# Antibody variants against an ABM domain-containing protein

The target is an ABM domain-containing protein from Pseudomonadota.

Target sequence: MPAKSFIAQLRTRPEKRADLIALQCELKQLVFTHEPDVLVYELFQSDQDPDLFQVIATFRDEAAYEKHMQIDFHDRLVPGILACVAEDMQLDFYQSLS

Starting antibody Fv, with the heavy and light chains each numbered sequentially: VH: QVQLQESGPGLVKPSETLSLTCTVSGFSVNAAKGHWVRQAPGKGLEWLGVIKLSAKTNYNTPFTSRLTISVDTSKNQFSLKLSSVTAADTAVYYCARETIFYFDHWGQGTLVTVSS VL: EIVLTQSPDFQSVTPKEKVTITCRASQSVEVLLHWYQQKPDQSPKLLIKHRSFLQSGIPSRFSGSGSGTDFTLTINSLEAEDAATYYCQQGYGGRATFGQGTKLEIK

Backbone model:
């Protein structure tokens, strides 16, 4: 039962930067409140480009990821996050090796 | 390779129940929301409903009294039952996978004809 | 229920020309508006997701724009293979609806 990880890259429109940060921080807070099988969930802003972000997450297993993608506050918050981006979100998956 | 495939009888008598199964491969039926969409001959696409994790469903309003969508996780399948069919229910039926509010993969579709 | 109304229902088009199809939602769907292409006897194929983002493998002559209630699909230099029926779809509120479709034929 290997852990499942993703890295999501988000580029905001400059005028939506603050909105993205607020929505992602709310999502992170709800994740840690409601999803004990999410081991890592962090939002990072690039030091070189203030509109470039990465969300890095690790789930205990596939089932934890499946729950995250369908839980009610994900469906509630993600539309607003998508409204903030200037380009299609890049979502890539990784296997944990340790 | 993500695939969805519809199966079930191609001919159903009026007043009976239309029953179809979508077999998915390349992903777990739990990993995404499963949808049913139909298209009457020469007509547009009509959304029927969705099933998501914990078998929660949401149905298009005209179908709420006749439609049941269910999931069998052990077979990696989700299914459609539409009761009390009439000729108006003749259509190609598609199952589809939703990723982040859009349908990224569709089955090939199966024609169901309602006829005496 | 959110109703999507496409315009036009049908258009006969010449290769190399620019084609514009519109989709109007009865209430705001924010950016959750997607476009599909369907050729005869085939399943729909996703072209544009979240208003304006091109699906992998779709030619760059396709583009999408709009927000809220008014959305547009554009084919900047029509090719013969683009003859098909086009549908918009909204995914707001845990539901989905489709526009009635726009059929493009080659002159």
């Amino acid at each position: 039962m290997p852990a499942k990880s993703f890295i999501a890259q988000l580029r905001t429109r400059p005028e939506k930067r603050a909105d993205l940060i607020a929505l992602q921080c709310e999502l992170k807070q709800l994740v840690f409140t409601h999803e004990p099988d999410v081991l890592v969930y962090e939002l990072f802003q690039s030091d070189q480009d203030p509109d470039l972000f990465q969300v890095i997450a690790t789930f205990r297993d596939e089932a934890a990821y499946e729950k995250h993608m369908q839980i009610d506050f994900h469906d509630r918050l993600v539309p607003g996050i998508l409204a903030c981006v200037a380009e299609d979100m890049q979502l890539d998956f990784y296997q944990s090796l340790s | 390779q993500v695939q969805l495939q519809e199966s079930g009888p191609g001919l159903v008598k009026p007043s009976e129940t239309l029953s179809l199964t979508c077999t998915v491969s390349g992903f777990s039926v739990n990993a995404a929301k499963g949808h049913w969409v139909r298209q009457a001959p020469g007509k547009g696409l009509e959304w029927l409903g969705v099933i998501k994790l914990s078998a929660k469903t949401n149905y298009n309003t005209p179908f709420t009294s006749r439609l049941t969508i269910s999931v069998d996780t052990s077979k990696n399948q989700f299914s459609l039952k539409l009761s009390s069919v009439t000729a108006a229910d003749t259509a190609v039926y598609y199952c589809a996978r939703e990723t982040i509010f859009y349908f990224d993969h569709w089955g090939q579709g199966t024609l169901v004809t309602v006829s005496s | 229920e959110i109703v999507l109304t496409q315009s036009p229902d049908f258009q006969s088009v010449t290769p190399k020309e620019k084609v514009t199809i519109t989709c109007r939602a009865s209430q705001s769907v924010e950016v959750l508006l997607h476009w599909y292409q369907q050729k005869p006897d085939q399943s729909p194929k996703l072209l544009i997701k979240h208003r304006s983002f091109l699906q992998s493998g779709i030619p760059s002559r396709f583009s999408g724009s709009g927000s809220g209630t008014d959305f547009t699909l554009t084919i900047n230099s029509l090719e013969a293979e683009d003859a098909a029926t086009y549908y918009c779809q909204q995914g707001y509120g845990g539901r989905a609806t489709f526009g009635q479709g726009t059929k493009l034929e080659i002159k």

All structures and outcomes here are computed predictions, and none has been confirmed by experiment.

## 1. Heavy Phe101 to Tyr, light Val31 to Ile

What happens when heavy Phe101 to Tyr and light Val31 to Ile slightly enlarge two interface side chains?

Prediction: The variant ranks far worse than the starting design, which remains the reference for comparison. Heavy Phe101 lies against Asp75, Val78, Pro79 and Leu82 on a helical stretch of the target, and light Val31 meets target Leu82 and Ala83. The variant cannot be placed on the target with confidence, so its contacts offer no explanation, and neither substitution can be blamed alone.

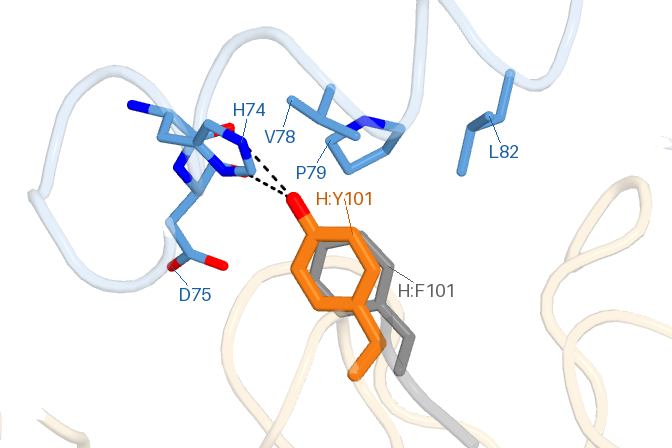
Heavy Phe101 to Tyr, with the old side chain in gray, the new one in orange, and target His74, Asp75, Val78, Pro79 and Leu82 in blue. In every panel, a dashed line is a polar contact in that particular model; the description keeps to bonds found in a majority of the models.

## 2. Heavy Ile100 to Thr, light Val31 to Phe

How does the design respond to heavy Ile100 to Thr together with light Val31 to Phe?

Prediction: It scores below the reference, and both substitutions are dropped. Heavy Ile100 only grazes target Val78, Leu82 and Met89, while the smaller Thr settles against Leu82. Light Phe31 keeps target Ala83 but trades Leu82 for Arg13. Elsewhere, heavy Lys52 loses its salt bridge to target Asp75, and light His50 leaves target Leu82. The pair may shift how the antibody sits.

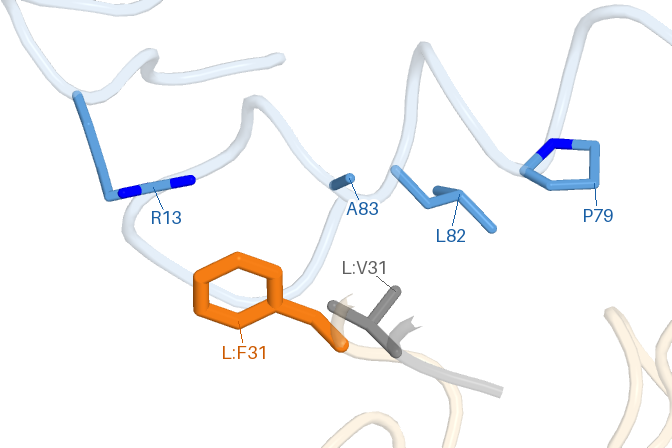
Light Val31 to Phe beside target Arg13, Pro79, Leu82 and Ala83.

## 3. Heavy Ile100 to Trp

What does heavy Ile100 to Trp do by placing a large aromatic ring in CDR-H3?

Prediction: The variant is predicted to bind better and becomes the reference. Where Ile made only glancing contact, Trp rests against target Met69, His74, Val78 and Met89. Its broad indole probably covers a largely nonpolar patch that Ile could hardly reach, which seems to outweigh the lost contact between heavy Ala31 and target Glu66.

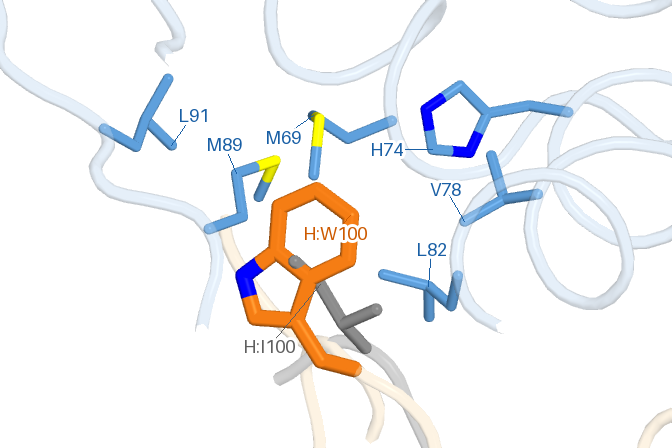
Heavy Ile100 to Trp among target Met69, His74, Val78, Leu82, Met89 and Leu91.

## 4. Heavy Thr99 to Asp, light Glu30 to Leu

Heavy Thr99 to Asp adds a negative charge, and light Glu30 to Leu removes one. What is the net effect?

Prediction: Predicted affinity rises, and both substitutions are carried forward. Light Glu30 skims target Pro79, Gly80 and Ala83, whereas Leu sits against Pro79, whose nonpolar ring plausibly suits it better. Heavy Thr99 brushes target Met69, and Asp has no lasting partner on the target. Light Tyr92 also reaches target Pro79, and heavy Ala31 regains target Glu66. Leu offers the simpler explanation, but the two contributions cannot be separated.

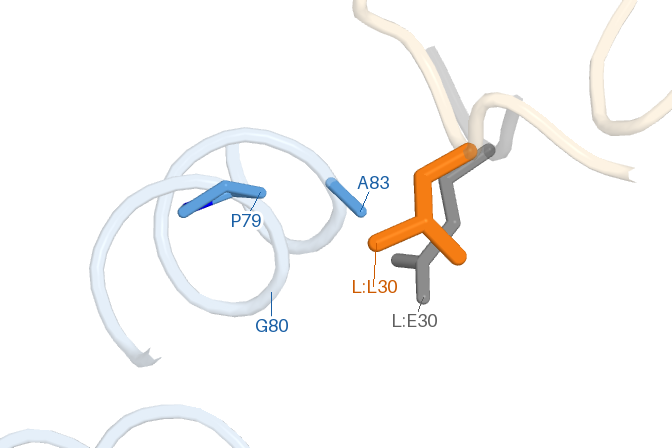
Light Glu30 to Leu near target Pro79, Gly80 and Ala83.

## 5. Heavy Lys52 to Tyr

What follows when heavy Lys52 to Tyr exchanges a charge for a ring in CDR-H2?

Prediction: Predicted affinity falls sharply, so Lys stays. In the reference it forms salt bridges with target Asp72 and Asp75. Tyr gives these up and leans on target Gln70. Heavy Leu53 also shifts from target Lys67 to Glu66, which heavy Ala31 no longer touches. A neutral ring apparently cannot replace a positive charge beside this acidic patch.

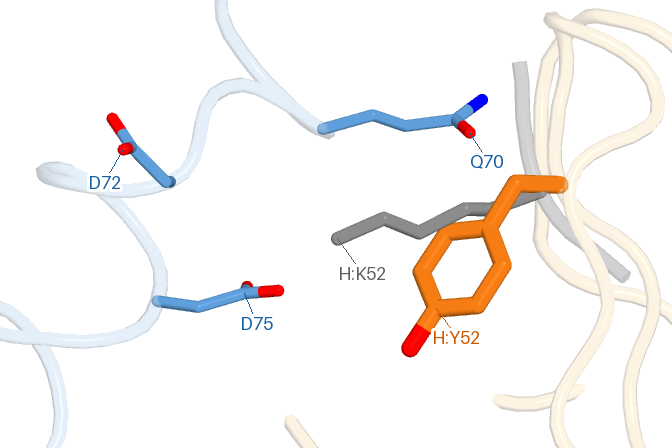
Heavy Lys52 to Tyr with target Gln70, Asp72 and Asp75.

## 6. Heavy Asn30 to Gly, heavy Lys33 to Asn

How do heavy Asn30 to Gly and heavy Lys33 to Asn, both in CDR-H1, affect the ranking?

Prediction: The variant ranks far worse, and the reference stands. Heavy Asn30 has a backbone hydrogen bond with target Gln70, while Gly merely brushes target Glu66. Heavy Lys33 touches target Gln70 and pairs with Asp75; Asn hydrogen-bonds to Gln70 but cannot form the salt bridge. Heavy Ala31 and Leu53 shift as in variant 5, and light Val31 loses target Leu82. The missing charge is a likely cause, though Gly may also loosen the loop.

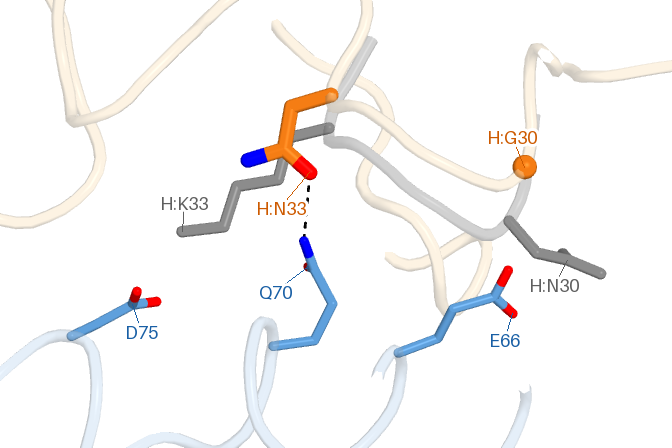
Heavy Lys33 to Asn and heavy Asn30 to Gly near target Glu66, Gln70 and Asp75.

## 7. Heavy Gly34 to Lys, light Arg51 to Ala

Where does a variant carrying heavy Gly34 to Lys and light Arg51 to Ala land?

Prediction: It scores above the reference and takes its place. Light Arg51 sits close to target Arg13, so Ala, which makes no stable target contact, probably relieves repulsion between positive charges. Heavy position 34 has no consistent target contact as Gly or Lys, but heavy Lys52 gains a hydrogen bond to the backbone of target Gln70. An indirect contribution from heavy Lys34 therefore remains possible.

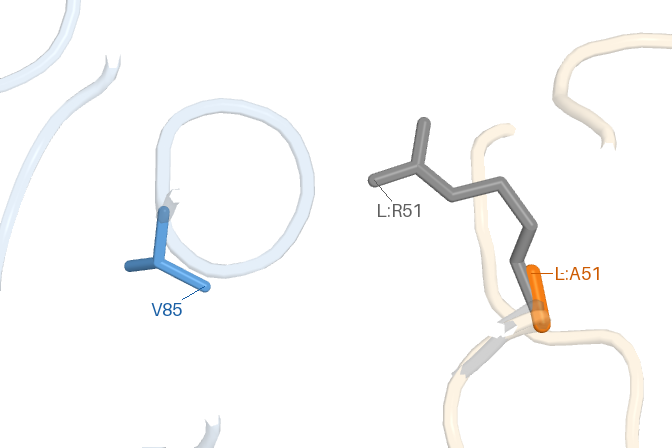
Light Arg51 to Ala with target Val85.

## 8. Heavy Trp100 to Tyr, heavy Phe101 to Leu

What comes of reshaping CDR-H3 with heavy Trp100 to Tyr and heavy Phe101 to Leu?

Prediction: This variant is predicted to bind far worse and is set aside. In the reference, Trp spans target Met69, His74, Val78, Met89 and Leu91. Tyr picks up Leu82 but loses His74 and Leu91. Heavy Leu101 retains only target Pro79, and light Leu30 and Val31 lose target Pro79 and Leu82 respectively. Shrinking both side chains probably leaves this surface poorly filled.

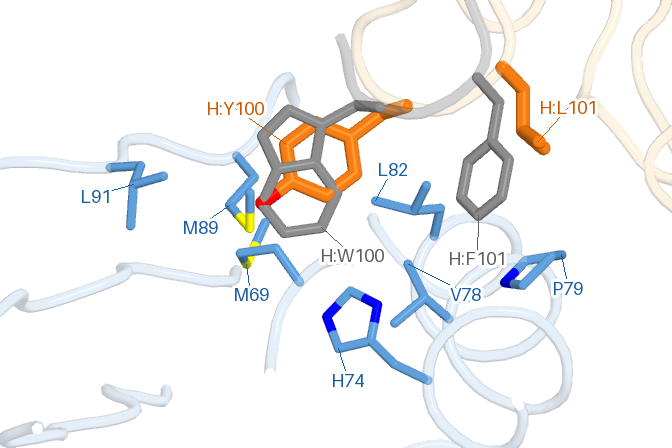
Heavy Trp100 to Tyr and heavy Phe101 to Leu among target Met69, His74, Val78, Pro79, Leu82, Met89 and Leu91.

## 9. Heavy Ser54 to Glu, light Val29 to Ile

What is the effect of heavy Ser54 to Glu combined with light Val29 to Ile?

Prediction: The variant ranks about the same, and the reference is kept. Neither position holds a persistent contact with the target before or after substitution. Both lie in CDRs, but a place in a binding loop does not guarantee a role at the interface.

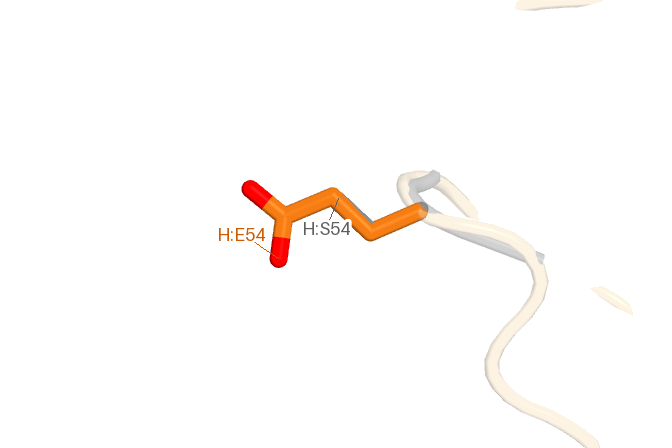
Heavy Ser54 to Glu, with no target residue near enough to be drawn.

## 10. Heavy Ala31 to Asn, heavy Trp100 to Val

How does the antibody fare with heavy Ala31 to Asn and heavy Trp100 to Val?

Prediction: It scores far below the reference, and neither substitution is kept. No reliable binding arrangement emerges, so the new contacts are unknown. Val is probably too short to cover Trp's patch around target Met69, His74 and Met89, but Asn could also disturb the spot where heavy Ala31 meets target Glu66.

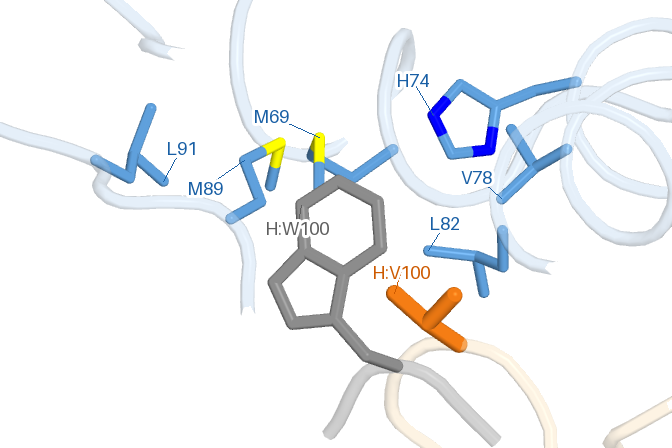
Heavy Trp100 to Val with target Met69, His74, Val78, Leu82, Met89 and Leu91.

## 11. Light His50 to Asp

What happens when light His50 to Asp puts an acid in CDR-L2?

Prediction: Predicted affinity falls, and His is retained. His rests on target Leu82, whereas Asp gives up that contact and brings a negative charge near target Asp88. Heavy Trp100 also loses target Leu91. Repulsion and poorer packing probably both contribute.

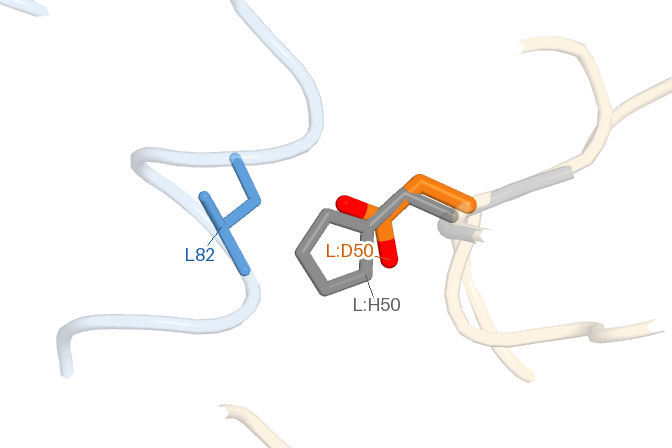
Light His50 to Asp beside target Leu82.

## 12. Heavy Phe101 to Tyr

What does heavy Phe101 to Tyr do on its own?

Prediction: It scores about level with the reference, which keeps Phe. Tyr preserves the ring's contacts with target Asp75, Val78, Pro79 and Leu82 and adds a hydrogen bond to Asp75. That bond may only repay the cost of taking the hydroxyl out of water. The large drop in variant 1 could thus reflect light Val31 to Ile, the combination, or the different surrounding sequence.

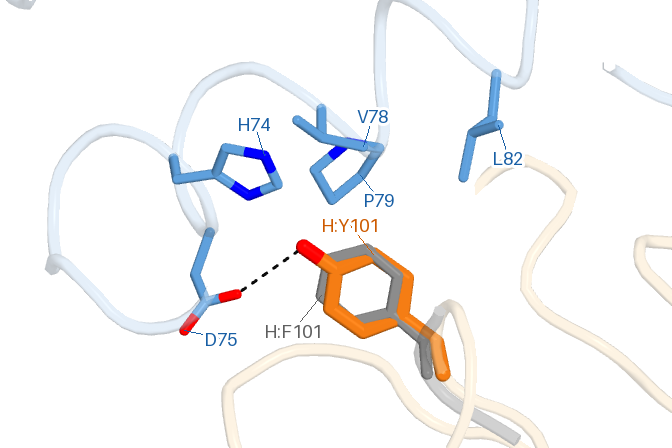
Heavy Phe101 to Tyr against target His74, Asp75, Val78, Pro79 and Leu82.

## 13. Heavy Phe101 to Leu

How does heavy Phe101 to Leu compare when it is the only substitution?

Prediction: The variant ranks worse and is not adopted. Leu touches target Pro79 but no longer reaches Asp75, Val78 or Leu82. Heavy Trp100 trades target Leu91 for Leu82, light Leu30 moves from target Pro79 to Ala83, and light Val31 loses target Leu82. A new salt bridge between heavy Lys56 and target Asp72 does not make up the difference. Since Tyr is tolerated in this same reference, the position seems to need the breadth of a ring.

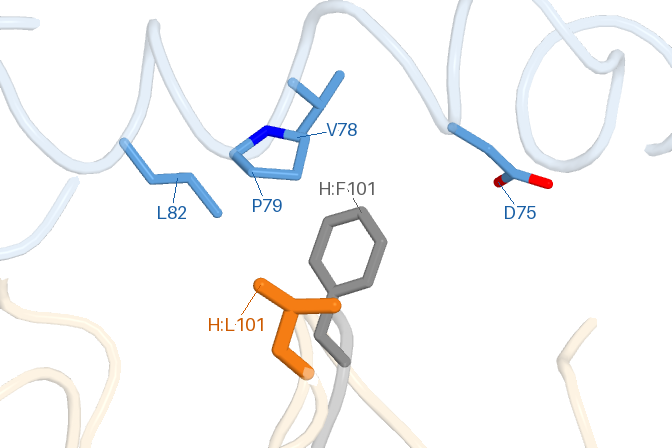
Heavy Phe101 to Leu with target Asp75, Val78, Pro79 and Leu82.

## 14. Heavy Lys52 to Arg, heavy Trp100 to Met

Heavy Lys52 to Arg keeps a positive charge, and heavy Trp100 to Met keeps a hydrophobic side chain. How does the pair do?

Prediction: The variant is predicted to bind worse, leaving the reference unchanged. Arg reproduces both the salt bridge to target Asp75 and the hydrogen bond to the Gln70 backbone. Met, however, exchanges Trp's whole patch for contact with target Leu82. This points to Met as the likelier cause, although neither substitution is tested alone.

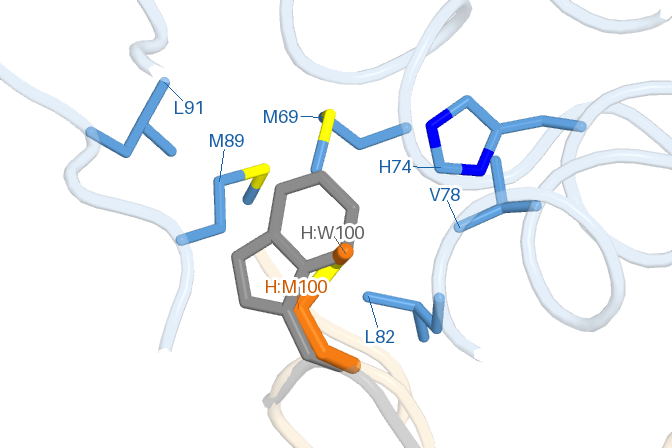
Heavy Trp100 to Met among target Met69, His74, Val78, Leu82, Met89 and Leu91.

## 15. Light Lys49 to Glu

What results from light Lys49 to Glu, a charge reversal in the framework?

Prediction: Predicted affinity falls steeply, so Lys stays. It forms a salt bridge with target Asp88, and Glu replaces that pairing with neighbouring negative charges. Heavy Trp100 again loses target Leu91. Together with variant 11, this suggests that acids are poorly tolerated near target Asp88, whether they sit in a loop or in the framework.

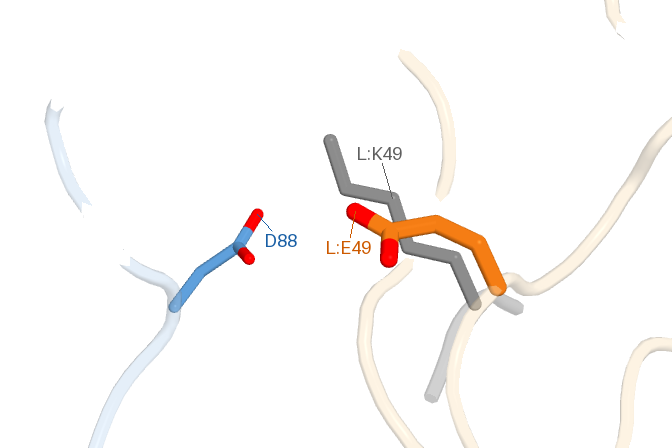
Light Lys49 to Glu beside target Asp88.

## 16. Light Lys49 to Arg

And what results from light Lys49 to Arg?

Prediction: Predicted affinity is essentially unchanged, and the reference is retained. Arg maintains the salt bridge with target Asp88, while light Phe53 loses contact with target Ala86 at no evident cost. The positive charge appears to matter more than which side chain carries it.

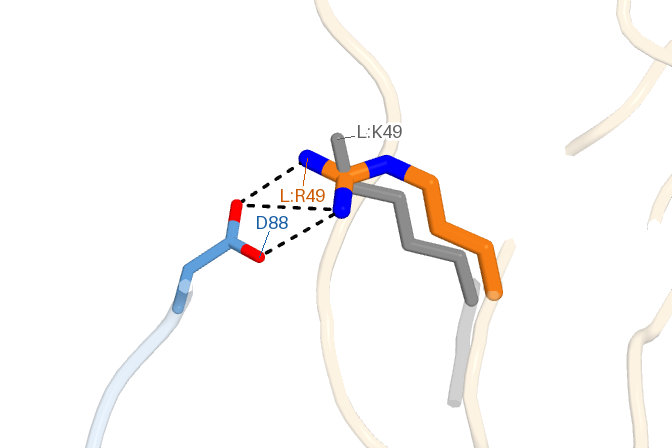
Light Lys49 to Arg beside target Asp88.

## The resulting design

The best design overall is variant 7, which ranks far better than the start and has a confidently modelled interface. It carries heavy Gly34 to Lys, Thr99 to Asp and Ile100 to Trp, along with light Glu30 to Leu and Arg51 to Ala.

Final sequence: VH: QVQLQESGPGLVKPSETLSLTCTVSGFSVNAAKKHWVRQAPGKGLEWLGVIKLSAKTNYNTPFTSRLTISVDTSKNQFSLKLSSVTAADTAVYYCAREDWFYFDHWGQGTLVTVSS VL: EIVLTQSPDFQSVTPKEKVTITCRASQSVLVLLHWYQQKPDQSPKLLIKHASFLQSGIPSRFSGSGSGTDFTLTINSLEAEDAATYYCQQGYGGRATFGQGTKLEIK

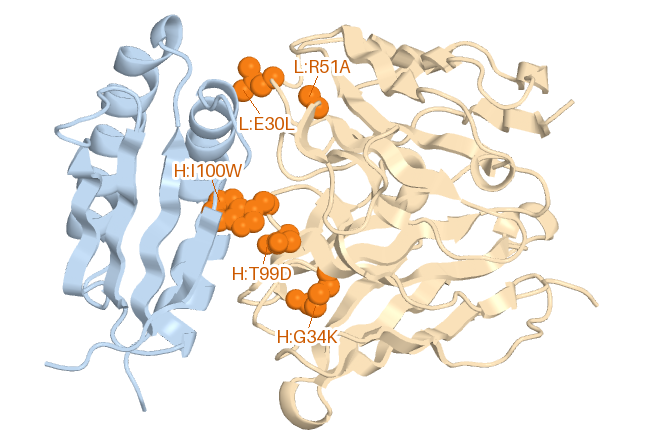
The whole final complex, with the target in pale blue, the antibody in pale orange and the side chains that differ from the start as orange spheres.

## What the predictions favor against this target

The predictions favor large aromatic side chains in CDR-H3. Trp at heavy 100 covers target Met69, His74, Val78, Met89 and Leu91. Ile ranks worse there, as do Tyr, Met and Val, though those three appear only alongside other substitutions. At heavy 101, Phe or Tyr suits the helical surface from target Asp75 to Leu82.

Positive charges are favored opposite the target's acids: heavy Lys33 and Lys52 at target Asp75, and Lys or Arg at light 49 by target Asp88. Around these, heavy Asn30 and Leu53 make backbone hydrogen bonds with target Gln70, and light Leu30, Leu32 and Tyr92 gather around target Pro79. Light Val31 and His50 meet target Leu82, while light Phe53 lies along the target loop from Val85 to Asp88.

The predictions argue against shrinking the CDR-H3 rings, removing the charge at heavy 52 and probably heavy 33, and placing acids at light 49 or 50. More tentatively, because the evidence comes from paired substitutions, they also disfavor a larger side chain at light 31 and a positive charge at light 51 near target Arg13.